Sequential replacements in a nanobody against a four helix bundle protein

The target was a four helix bundle protein from Pseudomonadota.

Target sequence: MTQKIRDHKDLEVWKKGKTLVKEIYLITAQFPPTEKYNLSSQMQRAAISIPANIAEGYMRASRKEYLQFLAIASGSASELETLIIIAAELGFIKPAQTIILSKTADDLRRMLFGLRQKLAQTPKPNTQNPIAA

Starting nanobody, numbered sequentially from its first residue: QVQLVESGGGLVQAGGSLRLSCAASGSIGDVLVMGWYRQAPGKQRELVATITSEDKTYYADSVKGRFTISRDNAKNTVYLQMNSLKPEDTAVYYCRHVTLDGAKASDYWGQGTQVTVSS

Predicted structure:
Amino acid sequence: MTQKIRDHKDLEVWKKGKTLVKEIYLITAQFPPTEKYNLSSQMQRAAISIPANIAEGYMRASRKEYLQFLAIASGSASELETLIIIAAELGFIKPAQTIILSKTADDLRRMLFGLRQKLAQTPKPNTQNPIAA
Amino acid sequence: QVQLVESGGGLVQAGGSLRLSCAASGSIGDVLVMGWYRQAPGKQRELVATITSEDKTYYADSVKGRFTISRDNAKNTVYLQMNSLKPEDTAVYYCRHVTLDGAKASDYWGQGTQVTVSS
Repeated sequence: MTQKIRDHKDLEVWKKGKTLVKEIYLITAQFPPTEKYNLSSQMQRAAISIPANIAEGYMRASRKEYLQFLAIASGSASELETLIIIAAELGFIKPAQTIILSKTADDLRRMLFGLRQKLAQTPKPNTQNPIAA
Repeated sequence: QVQLVESGGGLVQAGGSLRLSCAASGSIGDVLVMGWYRQAPGKQRELVATITSEDKTYYADSVKGRFTISRDNAKNTVYLQMNSLKPEDTAVYYCRHVTLDGAKASDYWGQGTQVTVSS
């Protein structure tokens, strides 16, 4: 059976990762200027790493490599959630925004976990692994 | 090569207005975030305003109520309408596009445009 080639842009987890990147850039813009080189930069890098690693893994031919990149994306989501908590404790993010951002990062980790479980147990397709999360 | 090209800078009297534009010279993939930064002589570059592809915005406190960031969805162009200009707004203004194309994240900066506000 032959399937049309699809790219990572059809993955719901990748789309949600992109949305989180935008939200992190907005929220870190509010930080004091002295934090743009440290905490803001770390949060932005962690946020970008999520959809970037999802896309990288999707492009790999090997299921094992795909799973490895999804694990990296999941680790970046956990790092970002920790940095969100730190920023909130420092008073840089209001409580309501913290709840929303933390839930988004947690939802991404749950989606990545589900995708990784499904991929590990699902027989490999003949042409592609286009799993939407 | 993709380049960001700023325009609209110049000399203006205090209380005046300018509109900055920034357009990409080629295809740059999916733009996630666009922004304007400025750097006055002897100072660090600072964020002025940022806008997402969903039109959510942020403004530095020093420009709130005076500056408006906007974008043209079709052209990946970002604008900065600067009203009620003050001498303190004198700086080189840089545009920034943050993009994600597949696995490749890119951070594009323009060459800058001078804004000078005379008293």

Every structure and every verdict on binding given here was computed by structure prediction; none was measured.

1. The first mutant carried two replacements in CDR2, T to L at position 57 and Y to S at position 58. It was expected to be a weaker binder than the starting nanobody, which therefore remained the baseline. In the baseline, T57 only grazed the target's L26, whereas Y58 lay against the target's A29 and Q30 and its side chain hydrogen-bonded to the backbone of A29. The prediction did not settle on a reliable placement for the mutant, so no new contacts could be read for L57 or S58. Serine is much smaller than tyrosine and has no aromatic ring, so some of the packing on A29 and Q30 was probably lost. With two replacements made together, the share of each in the result stayed open.

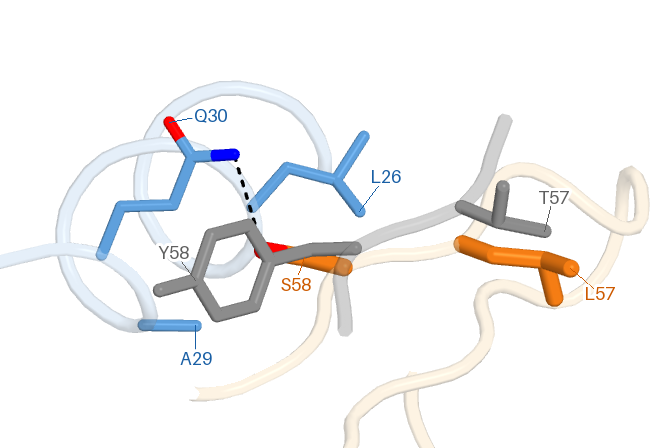
The replacements Y to S at position 58 and T to L at position 57, near the target's L26, A29 and Q30, with the old side chains in gray, the new ones in orange and the target's residues in blue. Dashes in these pictures mark polar contacts in a single prediction; the description keeps to bonds found in a majority of the models.

2. The second mutant had a single replacement in CDR3, A to P at position 103. It was expected to be a stronger binder than the baseline and took its place. A103 had packed against the target's A55 and E56. P103 kept both contacts and added the target's M59. The likely reason is size: proline offers more apolar surface than alanine, which suits neighbors such as A55 and M59. Because nothing else was changed, the predicted gain belonged to this replacement alone.

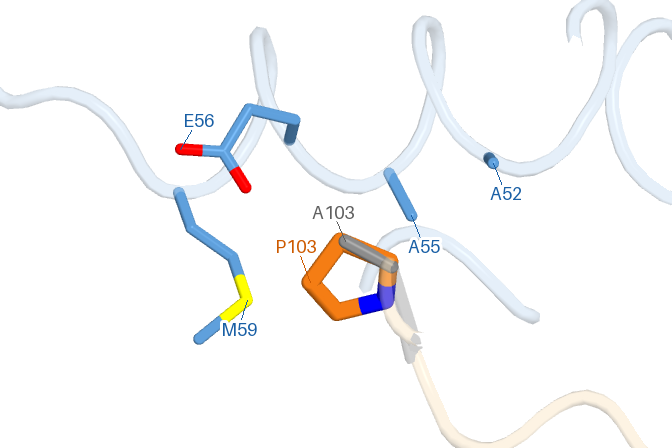
The replacement A to P at position 103, shown with the target's A52, A55, E56 and M59.

3. Next came K to T at position 56 in CDR2, together with D to K at position 101 in CDR3. This mutant was expected to be a far weaker binder, and the baseline was kept. K56 had formed a salt bridge with the target's E23 and had also packed on L26, while D101 had no steady contact with the target. No dependable pose was obtained for the mutant. Threonine carries no charge, so it could not have replaced the salt bridge to E23, and this loss may explain much of the decline. The charge reversal at position 101 came in the same mutant, however, and its effect could not be separated.

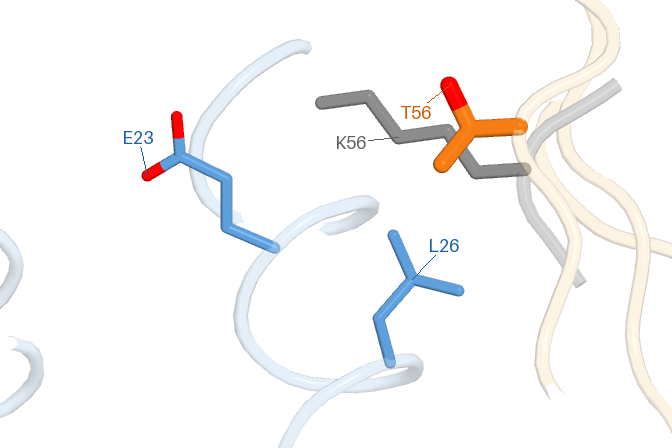
The replacement K to T at position 56, facing the target's E23 and L26.

4. The fourth mutant combined Y to T at position 58 in CDR2 with L to V at position 100 in CDR3. A far weaker binder was expected, so the baseline did not change. Y58 still held its hydrogen bond to the backbone of the target's A29 and its packing on A29 and Q30. L100 sat among the target's W14, K18, P51 and A52. Neither new side chain could be placed with confidence. Both were smaller than the ones they replaced, and a loss of packing at one site or both is a reasonable inference, but the mutant did not show which site mattered more.

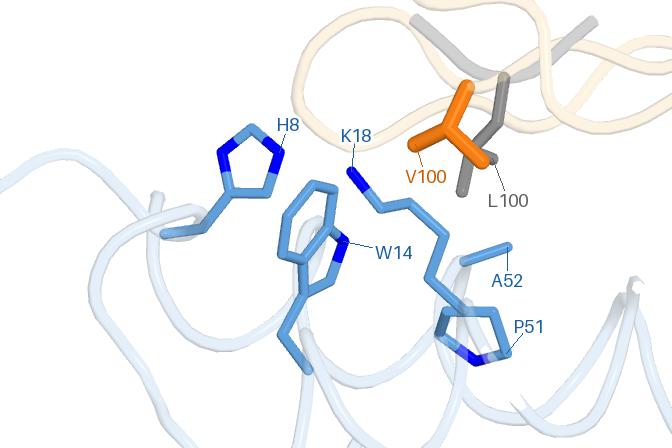
The replacement L to V at position 100, with the target's H8, W14, K18, P51 and A52.

5. Two neighbors in CDR3 were then replaced at once, G to Q at position 102 and P to K at position 103. The outcome was again a large expected loss: the mutant was predicted to be a far weaker binder, and the baseline stood. G102 had made only slight contact with the target's H8 and A55, and P103 had packed on A55, E56 and M59. The mutant's own contacts could not be read, for want of a trustworthy pose. Lysine might in principle have paired with the acidic E56, yet it also put a charge beside the apolar A55 and M59, which may have cost more than it returned. The added bulk at position 102 was an equally possible cause.

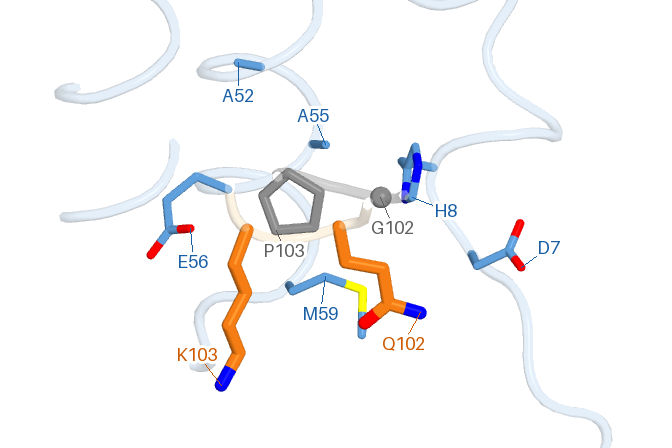
The replacements P to K at position 103 and G to Q at position 102, with the target's D7, H8, A52, A55, E56 and M59.

6. A single replacement in CDR2, E to L at position 54, defined the sixth mutant. It was expected to be a far weaker binder than the baseline, which was retained. E54 had formed a salt bridge with the target's K22. Leucine has no charge to offer that lysine, and the loss of this pairing is the simplest explanation. The mutant's pose was too uncertain to show what L54 did instead, but the large predicted loss could be assigned to this one position.

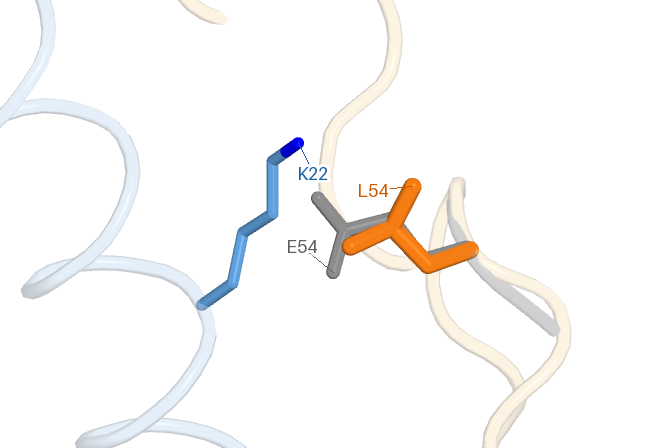
The replacement E to L at position 54, laid onto the earlier design's pose beside the target's K22.

7. In the seventh mutant, D to G at position 30 in CDR1 was paired with Y to L at position 58 in CDR2. It was expected to be a weaker binder, and the baseline was carried on unchanged. This time the new contacts were legible. D30 had formed a salt bridge with the target's K18, and G30 touched nothing steadily. L58 kept the packing on A29 and Q30 and added L26, but the hydrogen bond to the backbone of A29 was gone. The missing negative charge opposite K18 may have weakened the mutant, although the lost hydrogen bond at position 58 could have contributed as well.

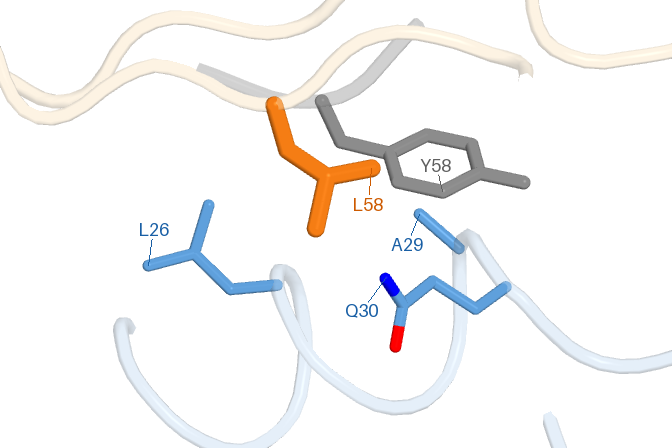
The replacement Y to L at position 58, with the target's L26, A29 and Q30.

8. The eighth mutant had S to W at position 53 in CDR2 as its only replacement. It was expected to be a far weaker binder, so the baseline stayed in place. S53 had hydrogen-bonded to the target's K22, the same lysine that E54 engaged. No confident placement emerged for W53. Tryptophan is far larger than serine, and its bulk was probably hard to fit at a site where a small polar side chain had been in contact with K22.

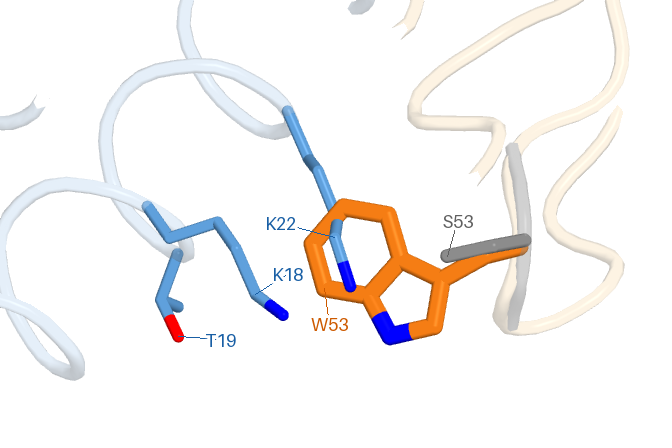
The replacement S to W at position 53, laid onto the earlier design's pose near the target's K18, T19 and K22.

9. The ninth mutant joined Y to A at position 58 in CDR2 with R to K at position 96 in CDR3. It was expected to be a stronger binder than the baseline and replaced it. On paper, contacts were lost: Y58 gave up its hydrogen bond to the backbone of A29 and its packing on A29 and Q30, while A58 packed only on the target's L26. K96, like R96, made only slight contact with the target's Y25, and L100 no longer packed on K18. The contacts therefore did not explain the gain. Alanine is small and apolar, which may suit the surface at L26, but the part played by position 96 was not isolated.

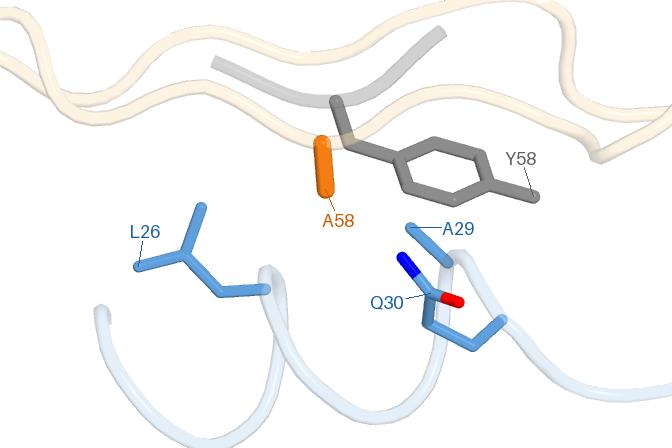
The replacement Y to A at position 58, with the target's L26, A29 and Q30.

10. Two CDR2 replacements made up the tenth mutant, T to L at position 50 and E to D at position 54. It too was expected to be a stronger binder, and it became the new baseline. T50 had only brushed the target's Y25, L26 and A29, whereas L50 packed firmly on Y25. D54 preserved the salt bridge with K22 that E54 had made. The added apolar contact with the aromatic Y25 was the clearest change and a plausible source of the gain, though the shorter acid at position 54 may have helped.

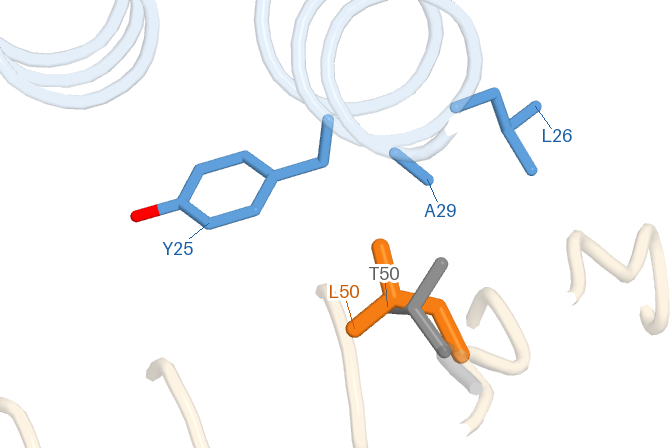
The replacement T to L at position 50, with the target's Y25, L26 and A29.

11. The eleventh mutant carried L to F at position 32 in CDR1 and A to G at position 105 in CDR3. It was expected to be a far weaker binder, and the baseline was not replaced. L32 had packed on the target's K18 and V21; A105 had lightly touched I48. Neither F32 nor G105 could be given a reliable position. Phenylalanine is bulkier than leucine and may have fitted poorly against K18 and V21, but the replacement at position 105 left the cause uncertain.

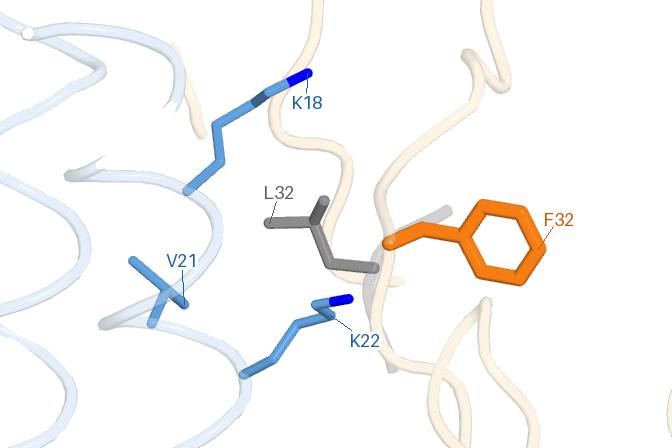
The replacement L to F at position 32, with the target's K18, V21 and K22.

12. V to W at position 98 in CDR3 was the only replacement in the twelfth mutant. It was expected to be a far weaker binder than the baseline, which was kept. V98 had packed on the target's Y25. W98 did the same and gained a hydrogen bond to Y25, so the listed contacts gave no sign of a loss. The much greater size of tryptophan may have carried a cost that they did not show.

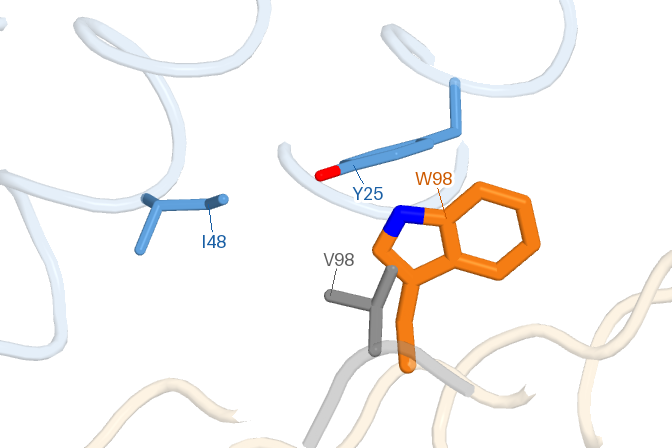
The replacement V to W at position 98, with the target's Y25 and I48.

13. The same position was replaced again in the thirteenth mutant, this time V to D at position 98. The mutant was expected to be a weaker binder, and the baseline remained. D98 still packed on Y25 and also hydrogen-bonded to it, so once more the contacts did not account for the result. Aspartate is close to valine in size but is charged, and that charge was perhaps poorly suited to a site where an apolar side chain had packed.

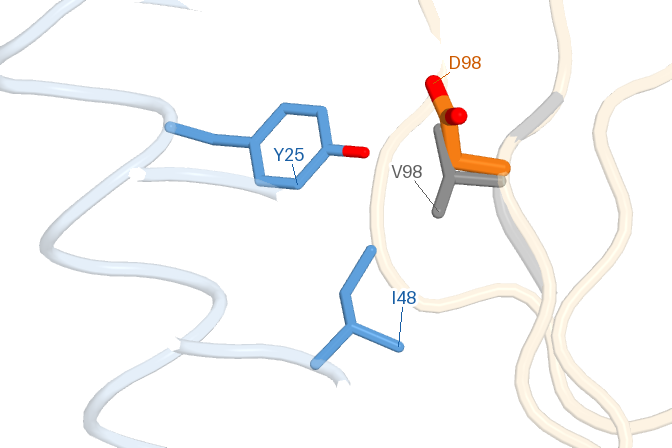
The replacement V to D at position 98, with the target's Y25 and I48.

14. The fourteenth mutant paired D to Y at position 30 in CDR1 with T to I at position 57 in CDR2. It was expected to be a far weaker binder, leaving the baseline as it was. In this baseline, D30 no longer held K18 and only grazed the target's K9. Y30 packed on K18 and hydrogen-bonded to it, and I57 touched L26 as lightly as T57 had. Elsewhere A105 gained packing on I48, and P103 lost its contact with A55. Removing a negative charge near K9 and K18 may have been unfavorable, but the contacts did not explain so large a loss.

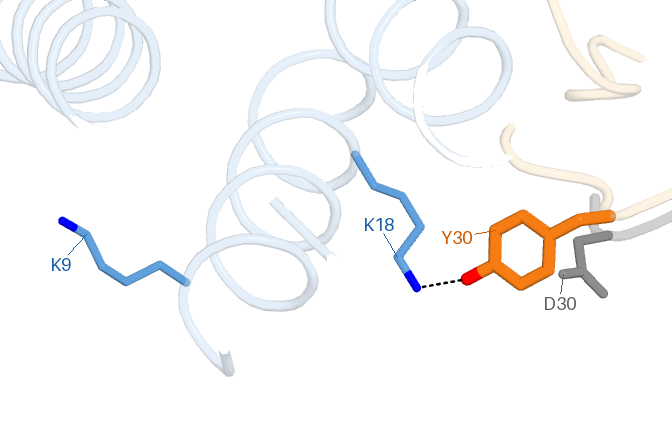
The replacement D to Y at position 30, with the target's K9 and K18.

15. The fifteenth mutant placed two aromatic residues in CDR3, through L to Y at position 100 and G to F at position 102. It was expected to be a far weaker binder, and the baseline was retained. Its contacts nevertheless increased. Y100 kept the packing on P51 and A52, added K18 and hydrogen-bonded to the backbone of I48; F102 packed on the target's A55, Y58 and M59; and K96 gained a hydrogen bond to Y25. Fitting two large rings into this part of CDR3 may have carried a cost that the contacts did not reveal.

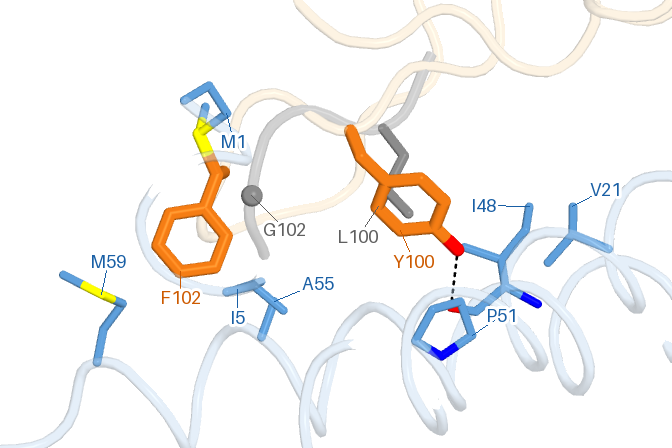
The replacements L to Y at position 100 and G to F at position 102, with the target's M1, I5, V21, I48, P51, A55 and M59.

The best design overall was the tenth mutant, which was expected to be a far stronger binder than the starting nanobody. It combined L50, D54, A58, K96 and P103.

Final nanobody: QVQLVESGGGLVQAGGSLRLSCAASGSIGDVLVMGWYRQAPGKQRELVALITSDDKTAYADSVKGRFTISRDNAKNTVYLQMNSLKPEDTAVYYCKHVTLDGPKASDYWGQGTQVTVSS

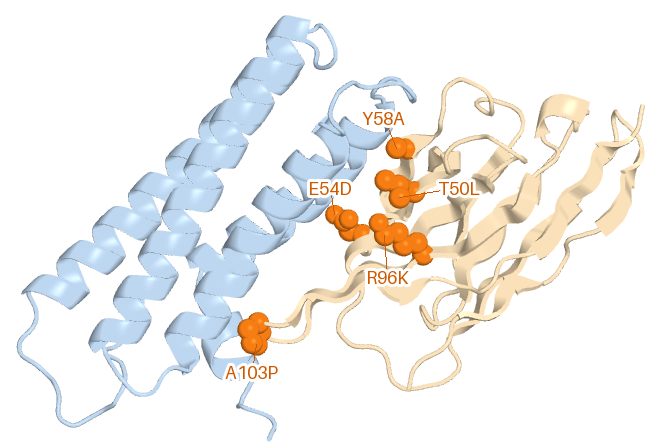
The whole final complex, with the target in pale blue, the binder in pale orange and the side chains that differ from the start as orange spheres.

Taken together, the predictions favored a binder that matched the target's charges at the edge of an otherwise largely apolar contact. The clearest charge requirement was an acid at position 54 for the target's K22: glutamate and aspartate both kept the salt bridge, and leucine was expected to be far worse. Beside it, position 53 favored a small polar serine over tryptophan. Lysine at position 56 suited E23, although its replacement was tested only alongside another. An acid at position 30 also seemed preferable near K9 and K18, with the same reservation.

For the apolar contacts, the predictions favored proline at position 103 against A55 and E56, and valine at position 98 against Y25, where neither a bulky ring nor a charge was tolerated well. Leucine at position 50 appeared to suit Y25, and leucine at positions 32 and 100 appeared better than the alternatives tried, but those replacements were never tested alone. At position 58, alanine appeared in a stronger predicted binder, while serine, threonine and leucine appeared only in weaker ones, always with a second replacement. V33, L47 and T52 also touched the target in the final design but were never varied. The predictions advised against removing the charges that face K22 and E23, and against adding bulk merely to gain contacts, since several mutants with more contacts were still expected to bind less well.